# Minibinder substitutions against a Methanosphaera flavodoxin-like protein

Target, a flavodoxin-like domain-containing protein from Methanosphaera: MKSIIIYYSRTGRTKLIAQTLAKEKNMNIVEIKDKTNRSGAIGFIKGTLDSMINNSTTIEPVTIDLDKYDTVYIGTPVWASKITPAIKQILDNINLENKNVITFVTLNKNGAKEALNSLNSTIKDKGGKIINSFSIITKGRDIESLTKDIVKNLGK

Starting minibinder: SNAAVDKLAQIFANMIRDEDDLEDAREVINFLEKGNSESISLLGFEDDASRLFFIRRFRELIQ

Predicted starting complex, target first:
């Protein structure tokens, strides 16, 4: 059984979770990079607005050969109770038929349920079978420790 | 309305997961405080009262 993680991260918190998961479970990992600048005042505003209206974005080209993998992890921060534009873009362009999918979102406070519902619905429309989902509140927390606890709870 | 602007401020505050997000959020406050045409038009505030209400609420929420 082979697994891969596909994720987007703006400031590195989702990246740290994805990297820790990949290390703990010996998985391949792919970062989706948004070509739109999401940093600074204007970037913060535009990122929030794009997610509120469910916009996608242009992402850096990436080749993902899913034929090798039985299980796909998909990770994103929660923006405006929604998934990020970069994850929306990659989901619009992949086929998840016959794949087991595990989804995770990172957030500071609220919106995990809404974001996971939207993410999981989109994945099902792309043929994926959601076998697990989790959320991680990252503000003020030890991300590596939280991720290791999640690995234990996933039960392999 | 103030209720709508408050909800928008809450959505923006919920974007913050770490210190880098918080730094960007403080820059949003500084940007909006300028009161120039760009700072007003980007979020579509109807008037100065709405913009100032957002700034006050957002500052409160990110402390």
């Amino acid at each position: 059984m082979k697994s891969i993680i596909i994720y987007y991260s703006r400031t590195g918190r989702t990246k740290l979770i994805a990297q820790t998961l990949a290390k703990e479970k010996n998985m391949n990992i792919v970062e989706i990079k948004d070509k739109t600048n999401r940093s600074g005042a204007i970037g913060f505003i535009k990122g929030t607005l794009d997610s509120m209206i469910n916009n996608s974005t242009t992402i850096e080209p990436v080749t993902i050969d899913l034929d090798k993998y039985d299980t796909v992890y998909i990770g994103t921060p929660v923006w405006a109770s929604k998934i990020t534009p970069a994850i929306k873009q990659i989901l619009d362009n992949i086929n998840l038929e016959n794949k087991n999918v595990i989804t995770f979102v990172t957030l500071n406070k609220n919106g995990a349920k809404e974001a996971l519902n939207s993410l999981n619905s989109t994945i099902k429309d792309k043929g994926g079978k959601i076998i697990n989902s989790f959320s991680i509140i990252t503000k003020g927390r030890d991300i590596e420790s939280l991720t290791k606890d999640i690995v234990k709870n996933l039960g392999k | 309305s103030n209720a709508a602007v408050d909800k928008l401020a809450q959505i923006f505050a919920n974007m913050i997961r770490d210190e880098d997000d918080l730094e960007d959020a403080r820059e949003v406050i500084n940007f909006l405080e300028k009161g120039n045409s760009e700072s007003i038009s980007l979020l579509g505030f109807e008037d100065d009262a709405s913009r100032l209400f957002f700034i006050r609420r957002f500052r409160e929420l990110i402390q």

All structures and binding outcomes here came from computed models of the complex, and none was measured.

## Helix 1 and the adjoining loop

The first candidate combined F12Y and F58Y and was predicted to bind far worse than its parent, the starting design. Binder F12, in helix 1, had rested against target F44, I45 and T48, while F58, in helix 4, only grazed target F44. The candidate could not be placed reliably on the target. A hydroxyl is costly to bury without a partner, which may have mattered at position 12, but neither substitution was tested alone.

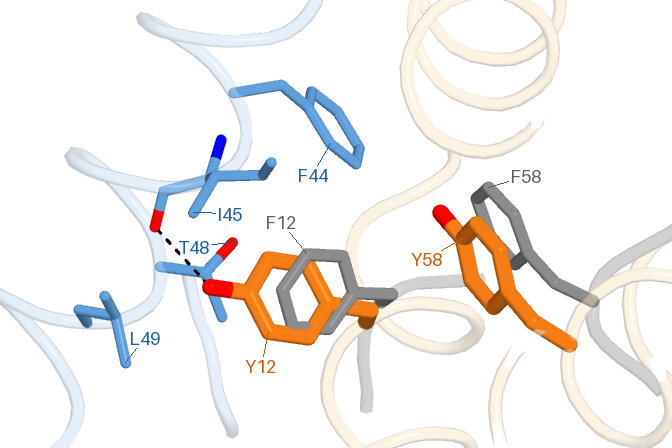
Binder F12Y and F58Y near target F44, I45, T48 and L49, with old side chains in gray, new ones in orange and target residues in blue. In every panel, a dashed line is a polar contact in that particular model; the text goes by what most predictions agree on, which may be fewer bonds.

D18E, in the loop after helix 1, was predicted to impair binding. Binder D18 had hydrogen-bonded to target T11 and touched R13, whereas E18 made a backbone hydrogen bond to target N108 in a shifted pose. New contacts appeared, including backbone hydrogen bonds from binder R17 to target N108 and from binder E19 to target R13. However, binder L8 and I11 both left target M52, and I11 also left A80. The longer acid probably fitted less well beside T11, and the shift cost helix 1 some of its hydrophobic contact.

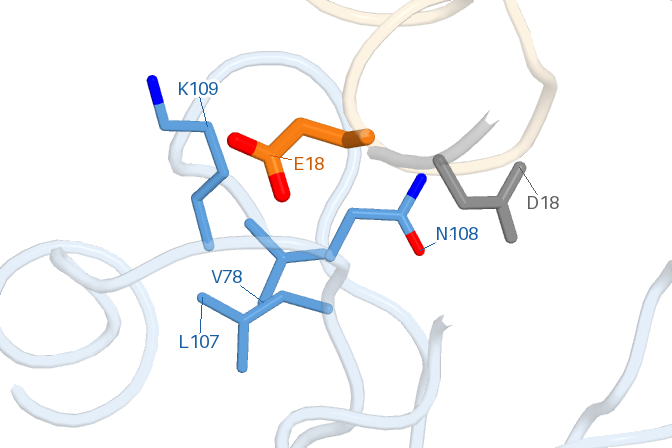
D18E near target V78, L107, N108 and K109, with the old binder laid onto the new pose.

R17W, in the same loop, left predicted binding about the same. Binder R17 had lain against target P77, L107 and N108, with its positive charge close to target R10. Tryptophan removed that charge, kept those contacts and also reached target R13, T106 and T138, while binder A25 lost touch with target F44. The site evidently had room for a large ring, but covering more surface brought no clear benefit, and R17 was kept.

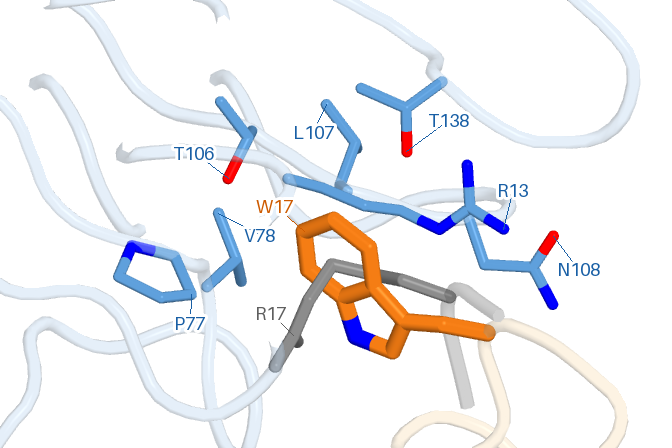
R17W among target R13, P77, V78, T106, L107, N108 and T138.

With M15H, the binder was predicted to bind much more weakly. Its M15, in helix 1, had nestled against target F44, T48 and W79, and the histidine candidate had no dependable pose. A short, rigid ring probably could not follow the path that the flexible methionine took among these residues.

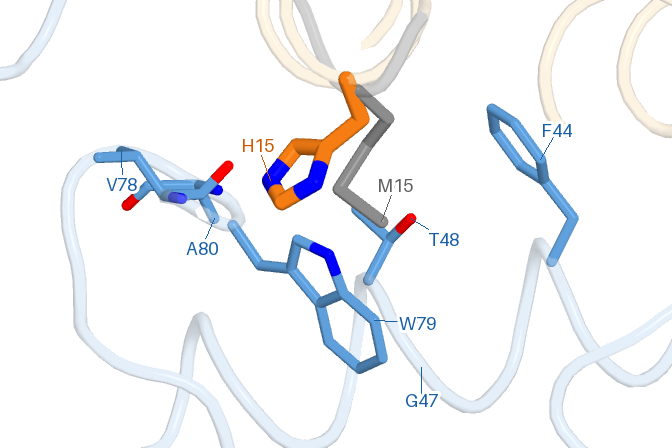
M15H near target F44, T48 and W79, with the variant laid onto the parent's pose.

Pairing I16S with R17L made no appreciable difference to predicted binding. Binder I16 had touched target F44 and made a backbone hydrogen bond to N108, and serine exchanged these for a hydrogen bond to target R13. L17 retained only the contact with target N108. Elsewhere, binder D18 formed a salt bridge with target R13, and binder F12 and F58 settled against target L49 and F44, respectively. Gains and losses seemed to cancel, and neither substitution was carried forward.

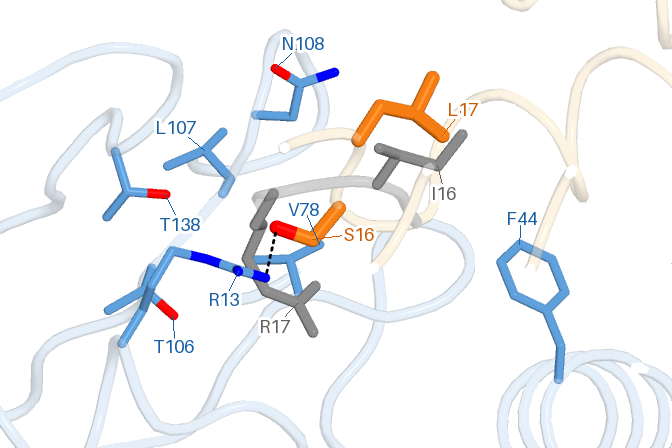
I16S and R17L near target R13, F44, L107 and N108.

I11W brought a large predicted loss. Binder I11, in helix 1, had fitted against target M52 and A80, and with tryptophan there the model found no convincing arrangement of the complex. Both side chains are hydrophobic, so the likelier problem was size or shape: the indole may have been too bulky to let the helix sit against the target.

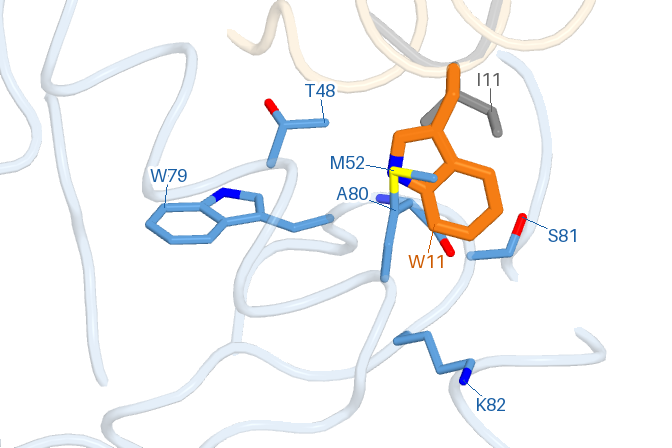
I11W near target M52, W79 and A80, with the variant laid onto the parent's pose.

## Around target T48, W79 and L107

M15R was predicted to improve binding, and this candidate became the parent. Arginine preserved methionine's contacts with target F44, T48 and W79 and added hydrogen bonds to T48 and the backbone of F44. Binder N14 also gained a hydrogen bond to the backbone of target N110, and D18 pressed closer to target T11, although binder A25 drew away from F44. Arginine's long aliphatic stem plausibly stood in for methionine while its tip engaged polar groups, enough to outweigh a positive charge near target R10.

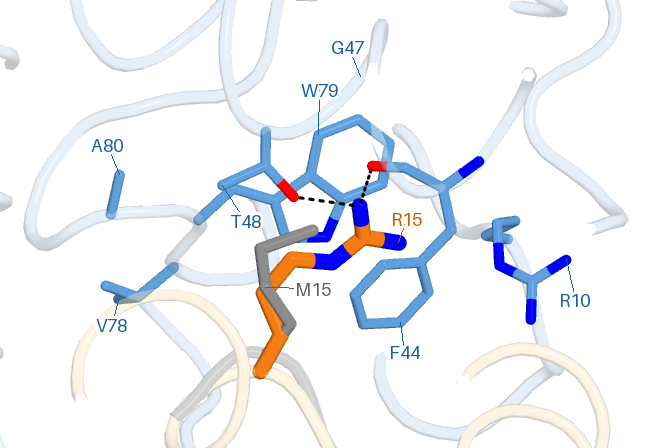
M15R among target R10, F44, G47, T48, V78, W79 and A80.

At the same position, R15Y was predicted to diminish binding sharply. The candidate's placement was too uncertain to show what replaced the parent's contacts with target F44, T48 and W79. Tyrosine can both cover nonpolar surface and donate a hydrogen bond, but together with the histidine result this suggested that the site accommodated a flexible chain more readily than a ring.

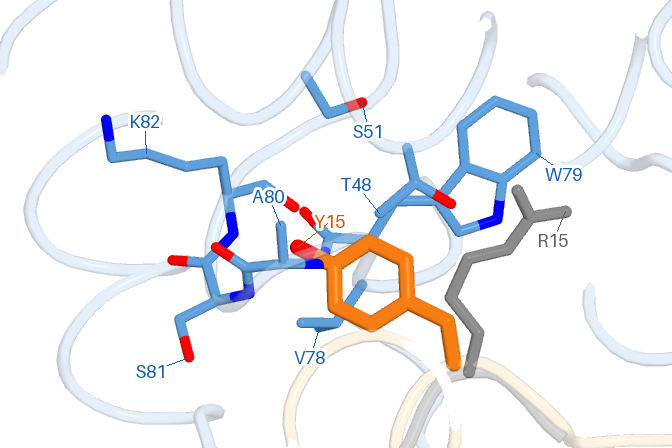
R15Y near target T48, S51, W79 and A80, with the variant laid onto the parent's pose.

Predicted binding was essentially unchanged by R17S. Binder R17 gave up its contacts with target L107 and N108, and serine made a backbone hydrogen bond to target T138. Binder A25 regained target F44, while binder N14 lost its bond to target N110 and R15 lay less snugly against T48. Since a very small residue did as well here as arginine, bulk at position 17 appeared to contribute little. The parent was retained.

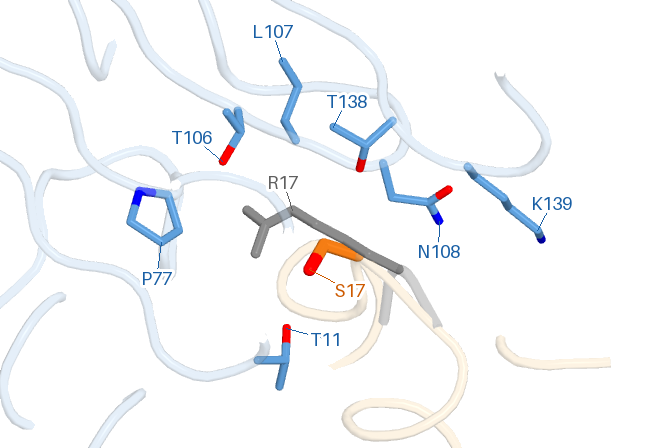
R17S near target P77, T106, L107, N108 and T138.

The R15Q candidate was predicted to bind worse. Glutamine still touched target T48 and W79 and hydrogen-bonded to T48, and it added a bond to the backbone of A80. It lost both the contact with target F44 and the bond to that residue's backbone. Binder D18 and D20 also loosened from target T11, as did D24 from target S39. Reach to F44, which methionine and arginine both had, seemed to matter more than relieving the repulsion from target R10.

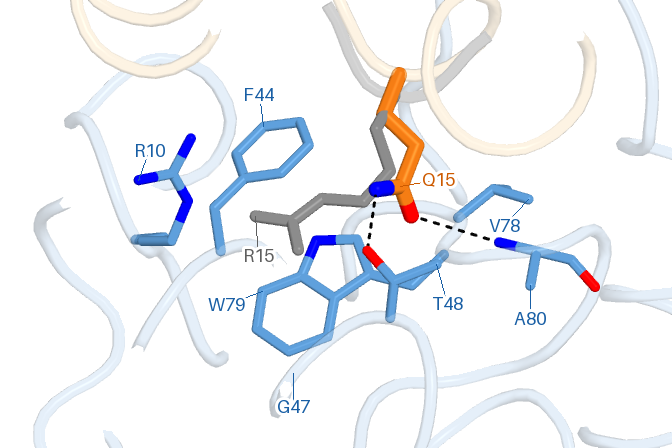
R15Q among target R10, F44, G47, T48, V78, W79 and A80.

## The target helix from A41 to M52

V28W, in binder helix 2, was predicted to impair binding severely. Valine had sat against target A41, F44 and I45, and the tryptophan candidate yielded no trustworthy complex. A compact side chain suits such close contact between helices, and the much larger ring probably held them apart.

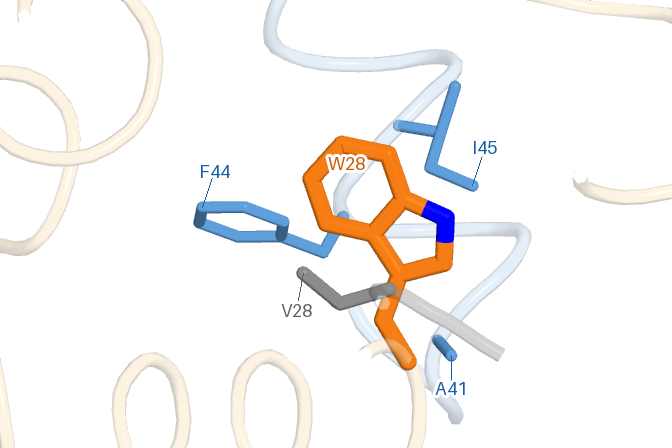
V28W beside target A41, F44 and I45.

Combining R15S with E38K also gave a large predicted loss. Binder R15 had spanned target F44, T48 and W79, whereas E38, in helix 3, only brushed target I42. The model could not settle on a binding mode. Serine's short reach would fit the earlier results at position 15, but the charge reversal at 38 could also have contributed.

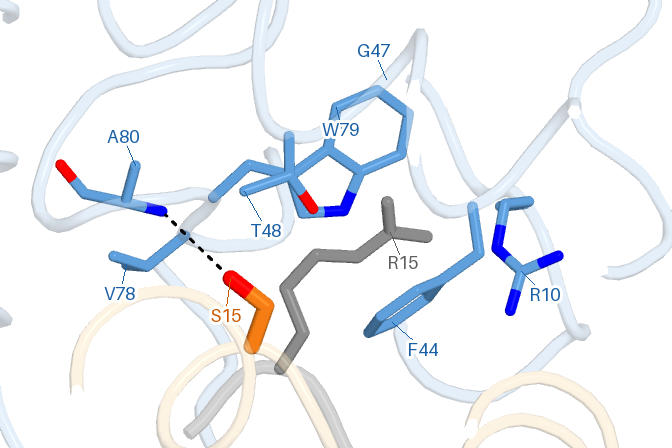
R15S near target R10, F44, T48 and W79.

## The loop between helices 1 and 2

With R17Q, the binder was predicted to bind more tightly, and the substitution was carried forward. Arginine had simply leaned on target L107 and N108. Glutamine lay against target T106 and L107 and hydrogen-bonded to T138 and to both the side chain and backbone of T106. Tryptophan and serine had also removed the positive charge without a predicted gain, so the likelier explanation was an amide of suitable length that could both donate and accept hydrogen bonds.

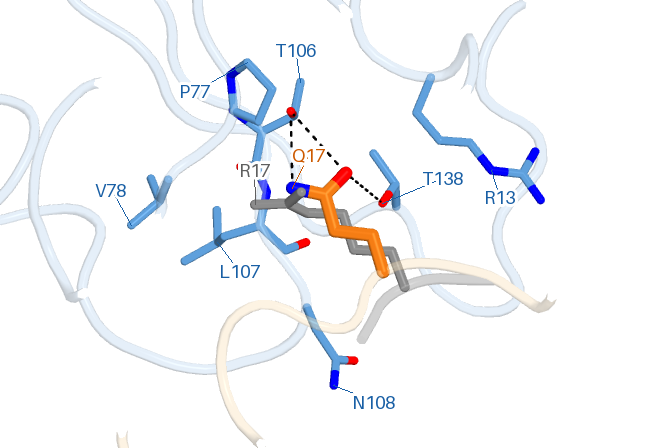
R17Q among target R13, P77, V78, T106, L107, N108 and T138.

N14D and I16V together were predicted to boost binding, making this candidate the next parent. Binder N14, in helix 1, had touched target N110 and hydrogen-bonded to its backbone, while D14 only skimmed target K109 and N110. V16 kept isoleucine's contact with target F44 but not its backbone bond to N108. Binder Q17 rearranged, leaving target T106 and its bond to T138 and forming a hydrogen bond to the backbone of V78. An acid near target K109 may have helped electrostatically, but the contacts did not clearly explain the gain, and neither substitution could be credited alone.

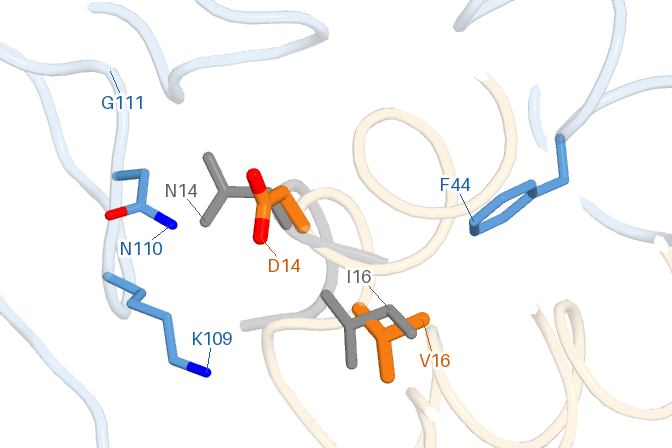
N14D and I16V near target F44, K109, N110 and G111.

## Helix 2 near target T11 and A41

D20E had no clear effect on predicted binding and was not kept. Aspartate and glutamate at this helix 2 position both touched target T11. Unlike position 18, this site tolerated the extra methylene, perhaps because the aspartate had no hydrogen bond to the target to lose.

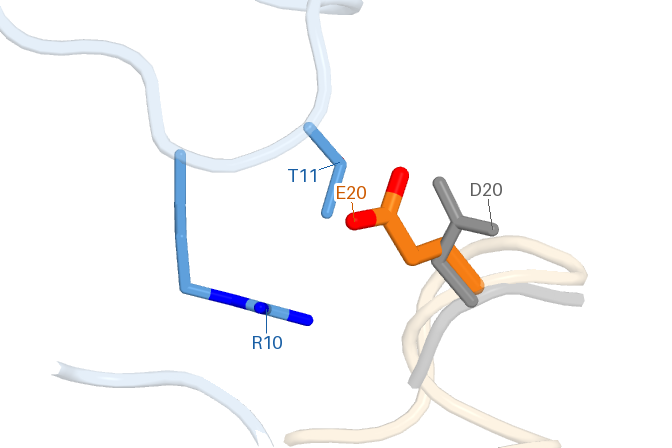
D20E beside target R10 and T11.

The E27G candidate was predicted to bind about as well as the parent. Binder E27 had rested on target A41, glycine scarcely reached it, and binder F31 lost its own contact with A41. These contacts apparently added little, and E27 stayed in place.

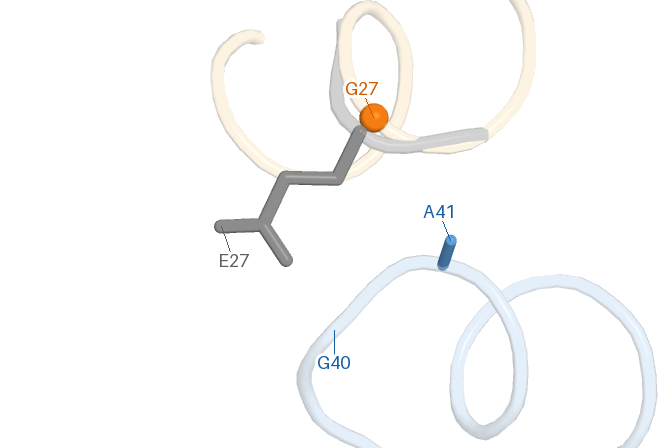
E27G beside target G40 and A41.

## The final interface

The best design carried N14D, M15R, I16V and R17Q. It was predicted to bind far better than the starting design, and its interface was modelled with confidence.

Final minibinder: SNAAVDKLAQIFADRVQDEDDLEDAREVINFLEKGNSESISLLGFEDDASRLFFIRRFRELIQ

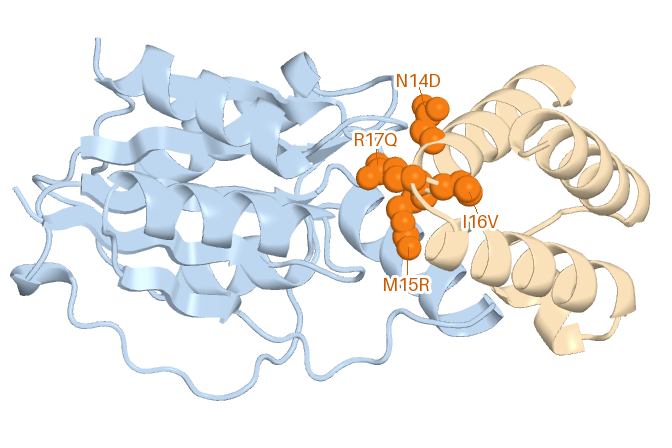
The whole final complex, with the target in pale blue, the binder in pale orange and side chains that differ from the start as orange spheres.

The predictions favored a closely fitted hydrophobic surface against the target helix from A41 to M52. Binder L8 and I11 covered target M52, F12 and V28 met F44 and I45, V16 touched F44, and F31, L42 and L43 gathered around I45 and its neighbors. Position 15 called for a long, flexible side chain reaching target F44, T48 and W79, with arginine preferred, probably for its added hydrogen bonds.

On the polar side, the models favored glutamine at 17, which finally hydrogen-bonded to target R13 and the backbone of V78, and aspartate at 18, which engaged target T11 and R13. Binder D21 formed salt bridges with target R10 and R13, and D24 with R10, although neither acid was varied. D14 and V16 were supported only as a pair, and positions 20 and 27 tolerated the substitutions tried.

The predictions argued against tryptophan at 11 or 28, rings or shorter polar side chains at 15, glutamate at 18, and the paired tyrosines at 12 and 58.